Scientist: The target is an alpha/beta hydrolase domain protein from Lactobacillus: MKQKIQFKRDGLTLVGELTTPDKPDSFDLVILMYGFGGPVTPPNANTLLPDLAKMLGEAGLATLLFDFAGHNGSEGQIEDMTVLNGIADANAALQYVLHEVAGVKRIFLLGHSQGGVIASMLAGYYPDKIAKLVLLAPAATLVDDAKIGECQGNRYDPDQMPEQLEFPGGWKLNSFYFRTARFLNIYEVARNFEGPVLALHGSDDQIVNNYASRHYQAIYKHCERHLIEGSDHGLRINRQEVFDRVGNFLAKED

The starting design is an 89-residue minibinder: MKELTKRLFTADDEEKKEIIRELIDILEEEADKGEFNVEVEEALFVLAGFLGDIDLKNKIMFAIVRGDKEEAKKYALELAEKVKEQFLS

Computed backbone of the complex, before any changes:
Amino acid sequence: MKQKIQFKRDGLTLVGELTTPDKPDSFDLVILMYGFGGPVTPPNANTLLPDLAKMLGEAGLATLLFDFAGHNGSEGQIEDMTVLNGIADANAALQYVLHEVAGVKRIFLLGHSQGGVIASMLAGYYPDKIAKLVLLAPAATLVDDAKIGECQGNRYDPDQMPEQLEFPGGWKLNSFYFRTARFLNIYEVARNFEGPVLALHGSDDQIVNNYASRHYQAIYKHCERHLIEGSDHGLRINRQEVFDRVGNFLAKED
Amino acid sequence: MKELTKRLFTADDEEKKEIIRELIDILEEEADKGEFNVEVEEALFVLAGFLGDIDLKNKIMFAIVRGDKEEAKKYALELAEKVKEQFLS
């Protein structure tokens, strides 16, 4: 059963799509988290998470996809996005699941790119509430990029940034994103999660160097990491392998 | 405020003390209001970094993530006191 849902974060109404199995009355639930600018990132809109949610639903899991503040149907402005307020949005989604969704047995987190960083930190904040974590091309390099004044091949002075940075496609981001991102303790928070982790990364990822998922593997107690041969940041090549690995990982009894 | 935080990375020891005094005064005033905008968040994270207190930094971040204004205020004021002791005494 598909439901459009709403929940609040600091007075902003965020929207999502909750899909629950008709039977049984008790189920595992996956919260899926988009990356930077998704799902509105042009061109060739990323379908990875909607397709994963569909596959997981067919396998009997509940799924929650939500729009971060400033994205799609959620309130706020995309220009105000930071990693920290993205984690706050994801926390609000988690609290909705914990308090408003009946029948939830275990909660899994799944994040792509920046959503991988958000998911890893949320799991680190709530290690006793999260049973499994899936990281798809996790963008932990964003901290180092912000420190050196680099974003997707463009250089800037991290100590003398303009008030807004303009990106291809005409959208703008307030420089707060970079000024606060450089201070995130991603791995120090993430390592508090001690449950099973799956990390998948394209071998040819030109956006986020796949050493980032190797670093996650090194700090986690139980991390299974695979490179998806020839695949890119969107994991568009060999996508069936991505689906199979995620599905098998989340289906395992531990 | 953002200029103070920016200058802190390149300041010598005496200039750092002056910047830290100003930042702490602003942070204590903003903590009393209970509203943390992005400039206040940046200043807290920079000061926590100079202090080297990762645990307090994570407590501040978690309070902000949860929207817990009283806990965020509590840890921000704790940060201010530790920074005063370490850099201004």

Where do they meet?

Colleague: Binder helices 1, 3 and 4 cover a largely hydrophobic target patch around Leu84, Ile87, Tyr125, Phe176 and Phe183, bordered by polar Arg179 and Asn185. All structures and binding changes here are computed, with none confirmed by measurement.

Scientist: In binder helix 4, Met61 rests on target Leu84, and Phe62 on target Tyr125 and Tyr126. Does Met61Leu + Phe62His gain or lose affinity?

Colleague: It gains a lot of predicted affinity and becomes the current lead. Leu61 stays on Leu84, His62 keeps only Tyr125, and binder Lys2 now forms a salt bridge with target Asp80. Less flexible leucine may suit the hydrophobic patch, but neither mutation is tested alone.

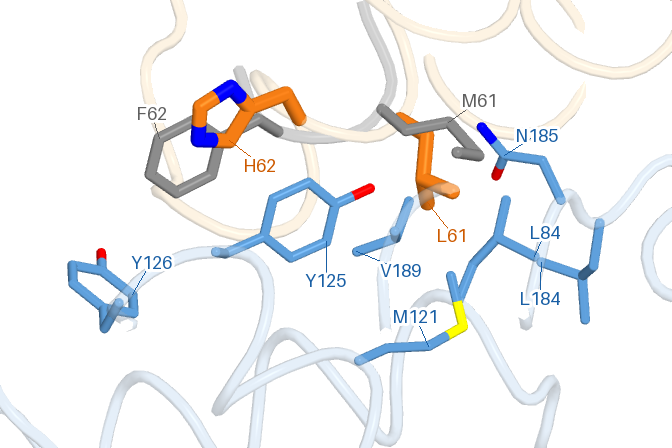
Met61Leu + Phe62His near target Leu84, Tyr125 and Tyr126, with old side chains gray, new ones orange and target residues blue. In every panel, a dashed line is a polar contact in that particular model; the text goes by what most predictions agree on, which may be fewer bonds.

Scientist: Val46 in helix 3 touches target Phe176 and Thr180, while Leu61 meets Leu84. If we make Val46Ile + Leu61Ile, do we lose affinity?

Colleague: Yes, predicted affinity falls sharply, and no reliable binding arrangement emerges. Extra bulk at 46 or branching near the backbone at 61 might spoil the fit.

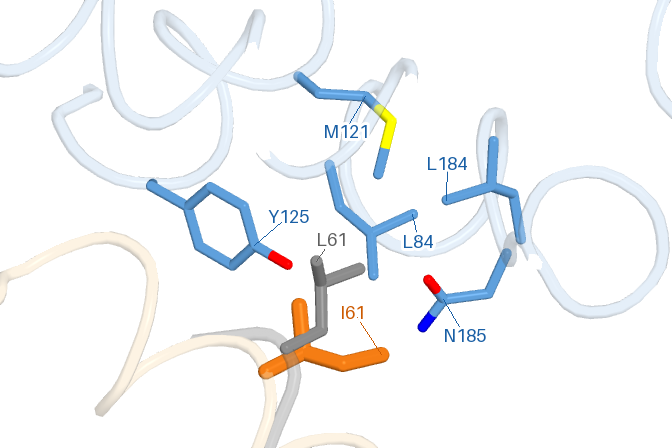
Leu61Ile laid onto the earlier pose, near target Leu84 and Tyr125.

Scientist: Gly49 in helix 3 grazes target Phe183, and Arg66 in helix 4 grazes target Asn91 and Tyr126. Does Gly49Ile + Arg66Asn make the binder less effective?

Colleague: Yes, far less in the prediction, with no dependable placement on the target. Isoleucine may not fit where glycine sits, though such faint contacts explain little.

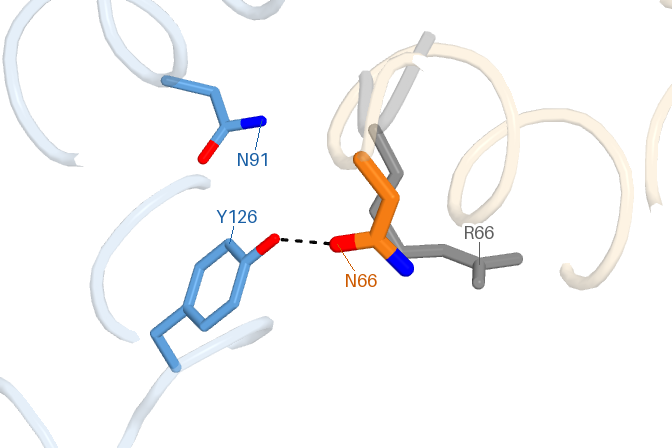
Arg66Asn beside target Asn91 and Tyr126.

Scientist: Lys2 in helix 1 pairs with target Asp80 and touches Phe176 and Arg179. Asn58 in helix 4 hydrogen-bonds to target Asn185. Which way would Lys2Glu + Asn58Lys move binding?

Colleague: Steeply downward, as modelled, leaving the pose uncertain. Glutamate could repel Asp80, and lysine could disrupt the Asn185 bond. Either might be responsible.

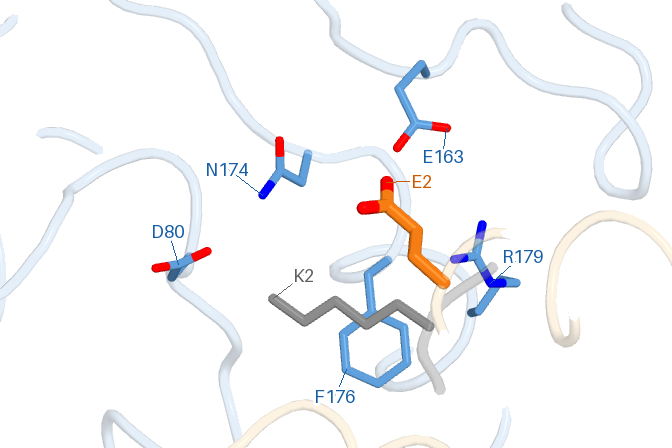
Lys2Glu laid onto the earlier pose, near target Asp80, Phe176 and Arg179.

Scientist: Besides Lys2 with its Asp80 bridge, there is Phe45 in helix 3, nestled against target Leu84, Thr180, Phe183 and Leu184. True or false: Lys2Tyr + Phe45Leu boosts affinity.

Colleague: False; computed affinity drops heavily. The binder shifts, and Tyr2 reaches the target's Met161 backbone, Glu163 and Arg179. Leu45 keeps only Thr180 and Phe183. Losing both the bridge and the ring's broad coverage probably hurts.

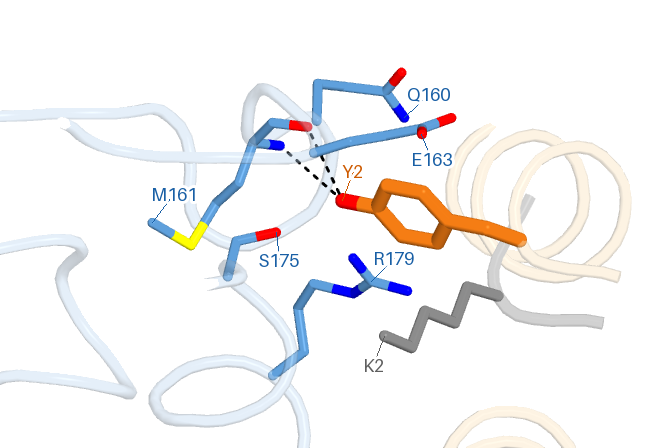
Lys2Tyr near target Met161, Glu163 and Arg179, with the old binder laid onto the new pose.

Scientist: Val38 in helix 3 brushes target Arg9 and Asp10, and His62 lies against Tyr125. What is the net effect of Val38Ala + His62Phe?

Colleague: Essentially none is predicted, so the current lead stays. Ala38 still brushes Asp10, and Phe62 meets Tyr125. Either ring seems acceptable at 62, hinting that Leu61 mattered more in the first round.

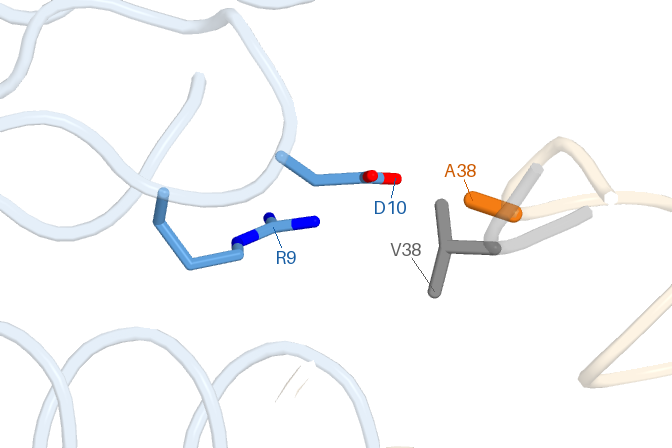
Val38Ala beside target Arg9 and Asp10.

Scientist: Leu61 contacts Leu84, and Lys69 in helix 5 forms a salt bridge with target Asp10. Is affinity gained or lost with Leu61His + Lys69Phe?

Colleague: Neither, by prediction, and the pair is dropped. His61 touches target Leu84, Ile87 and Tyr125, hydrogen-bonding to the tyrosine, while Phe69 finds no stable partner. The new contacts may offset the lost bridge, or both may matter little.

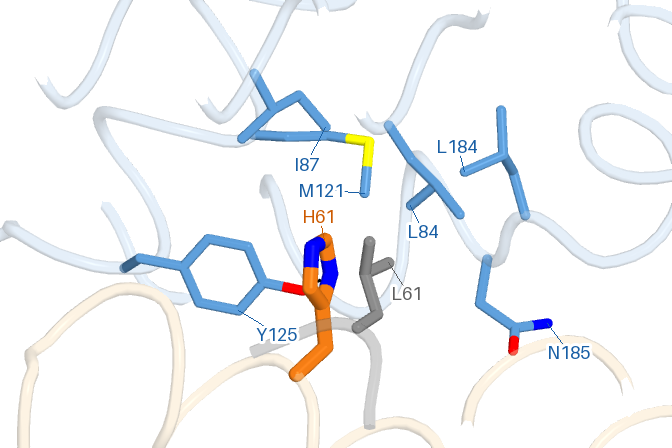
Leu61His among target Leu84, Ile87 and Tyr125.

Scientist: In helix 4, Lys57 leans on target Phe183 and hydrogen-bonds to its backbone. Val65 touches target Ile87, Asn91 and Tyr125. Do we lose affinity with Lys57Gln + Val65Phe?

Colleague: No, predicted affinity rises, making this the current lead. The pose shifts and Gln57 hydrogen-bonds to target Asn185. Phe65 covers Ile87, Ala88 and Tyr125 of the target, with backbone hydrogen bonds to Asn91 and Tyr126. Pairing amides and filling hydrophobic space could both help.

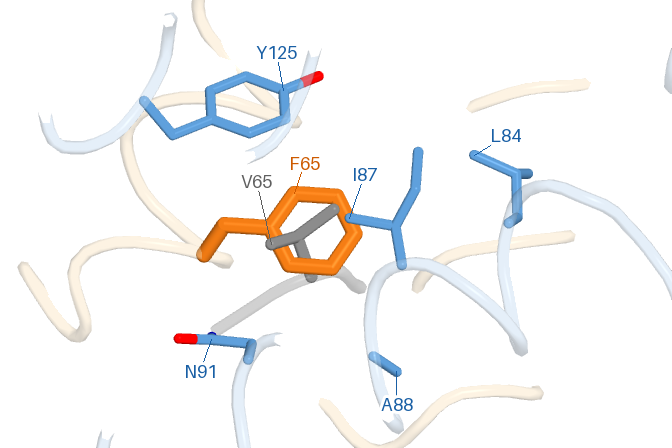
Val65Phe near target Ile87, Ala88, Asn91 and Tyr125.

Scientist: With Gln57 on Asn185 and Phe65 over Ile87, Ala88 and Tyr125, does Gln57His + Phe65Trp leave the binder less effective?

Colleague: Yes, much less in the model. Trp65 still packs against target Ile87, Asn91, Tyr125 and Tyr126, but His57 has no lasting contact, and binder Asn58 also lets go of Asn185. That lost polar anchor may be the cause, or tryptophan may be too bulky.

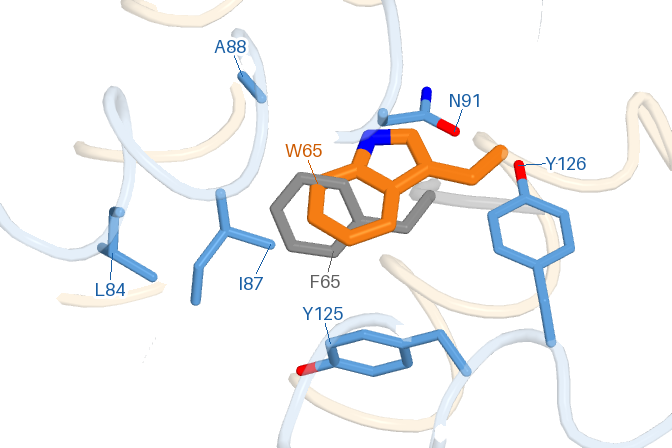
Phe65Trp near target Ile87, Asn91, Tyr125 and Tyr126.

Scientist: Ile54 in helix 4 only skims target Asn185, and Leu77 in helix 5 has no regular target contact. In what direction does Ile54Asp + Leu77Phe move binding?

Colleague: Predicted binding stays about level. Asp54 settles against Asn185, Gln57 adds a hydrogen bond to the target's Phe183 backbone, and Phe77 stays out of the interface. These additions seem to be worth little.

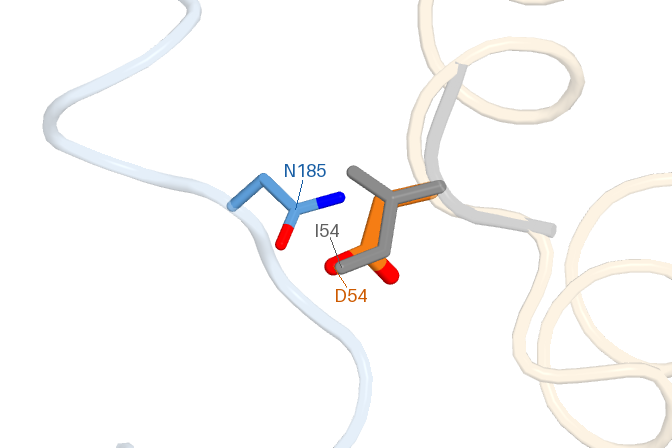
Ile54Asp beside target Asn185.

Scientist: Back on the current lead, Ile54 skims Asn185, and Gln86 in helix 5 has no steady target partner. True or false: Ile54Asp + Gln86Glu raises affinity.

Colleague: False; expected affinity holds roughly steady. Asp54 and Gln57 make the same new contacts, and Glu86 makes none, so its charge probably matters little.

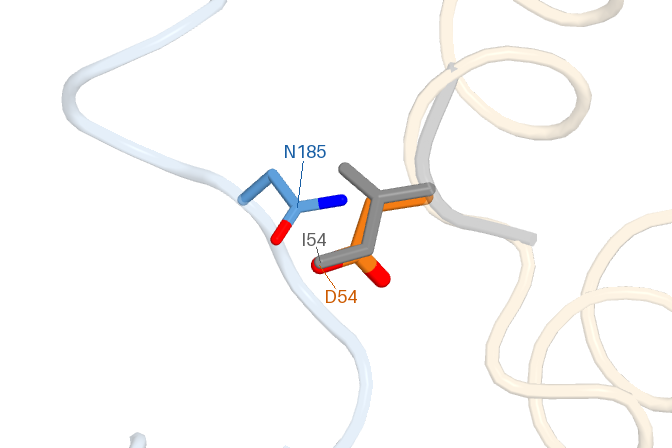
Ile54Asp next to target Asn185.

Scientist: Ile19 in helix 2 is likewise outside the interface. What is the net effect of Ile19Leu + Ile54Asp, again replacing the residue that skims Asn185?

Colleague: No real computed effect. Leu19 stays clear of the target and the Asp54 and Gln57 contacts recur. Aspartate appears tolerated at this polar edge without helping, and none of these pairs is kept.

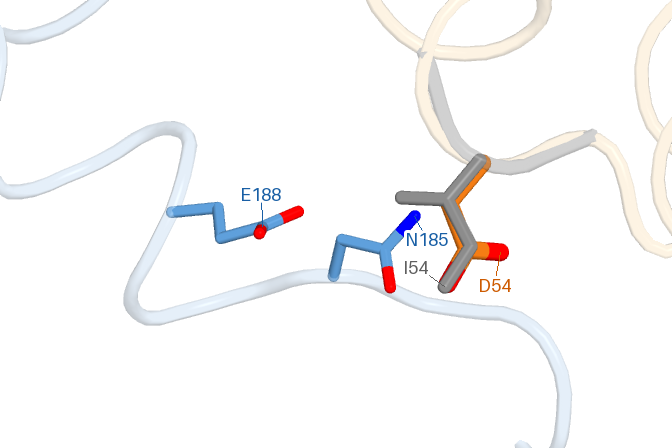
Ile54Asp near target Asn185 and Glu188.

Scientist: Gly34 sits in a loop without steady target contact, while Phe65 covers Ile87, Ala88 and Tyr125. Does Gly34Leu + Phe65Val gain or lose affinity?

Colleague: Neither, as predicted, so the current lead stands. Leu34 stays uninvolved. Val65 gives up Ile87 and Ala88 but keeps Tyr125 and the backbone bonds. The ring therefore seems dispensable, and Gln57 may account for more of the earlier gain.

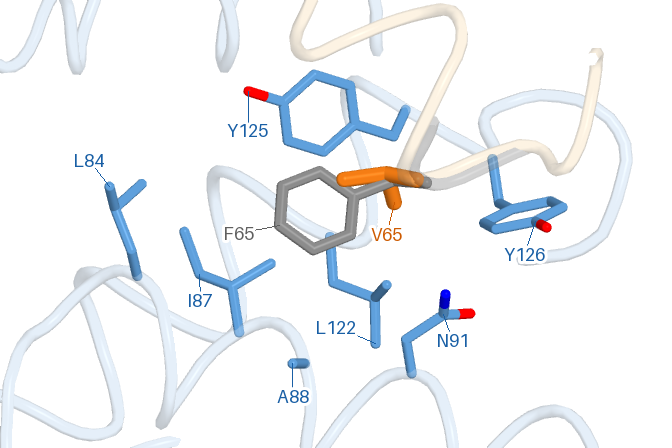
Phe65Val near target Ile87, Ala88, Asn91 and Tyr125.

Scientist: Glu42 in helix 3 hydrogen-bonds to target Thr82 and lies against Leu84 and Phe176. Phe65 still covers its hydrophobic patch. If we make Glu42Phe + Phe65Ser, do we lose affinity?

Colleague: Yes, predicted affinity plunges, and no trustworthy pose remains. Phenylalanine cannot make the Thr82 bond, and serine may be too small and polar for 65, but the two effects cannot be separated.

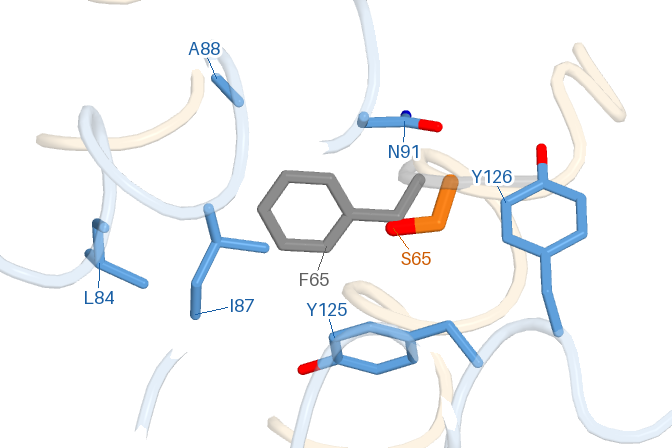
Phe65Ser laid onto the earlier pose, near target Ile87, Ala88 and Tyr125.

Scientist: Which design is best overall?

Colleague: The one carrying Lys57Gln + Met61Leu + Phe62His + Val65Phe, predicted to bind far better than the start, with a confidently modelled interface: MKELTKRLFTADDEEKKEIIRELIDILEEEADKGEFNVEVEEALFVLAGFLGDIDLQNKILHAIFRGDKEEAKKYALELAEKVKEQFLS

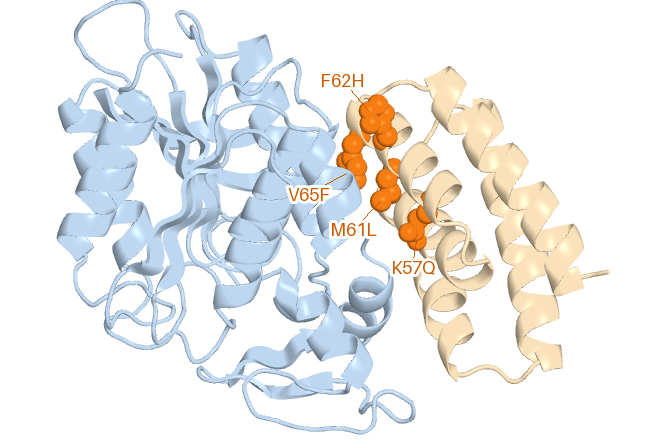
The final complex, with the target pale blue, the binder pale orange and side chains differing from the start as orange spheres.

Scientist: So what does this target want from a binder?

Colleague: The predictions favor hydrophobic coverage with polar anchors around it. Binder Phe45 and Leu61 cover target Leu84, Val46 meets target Phe176, and a ring at 62 and phenylalanine or valine at 65 meet target Tyr125. Histidine also appears tolerable at 61. For anchors, they favor binder Lys2 against target Asp80, Glu42 against Thr82, and the amides Gln57 and Asn58 against Asn185.

They disfavor pairs that remove those anchors, shrink Phe45, put isoleucine at 46, 49 or 61, or put tryptophan or serine at 65. Since mutations always come in pairs here, each individual preference remains an inference.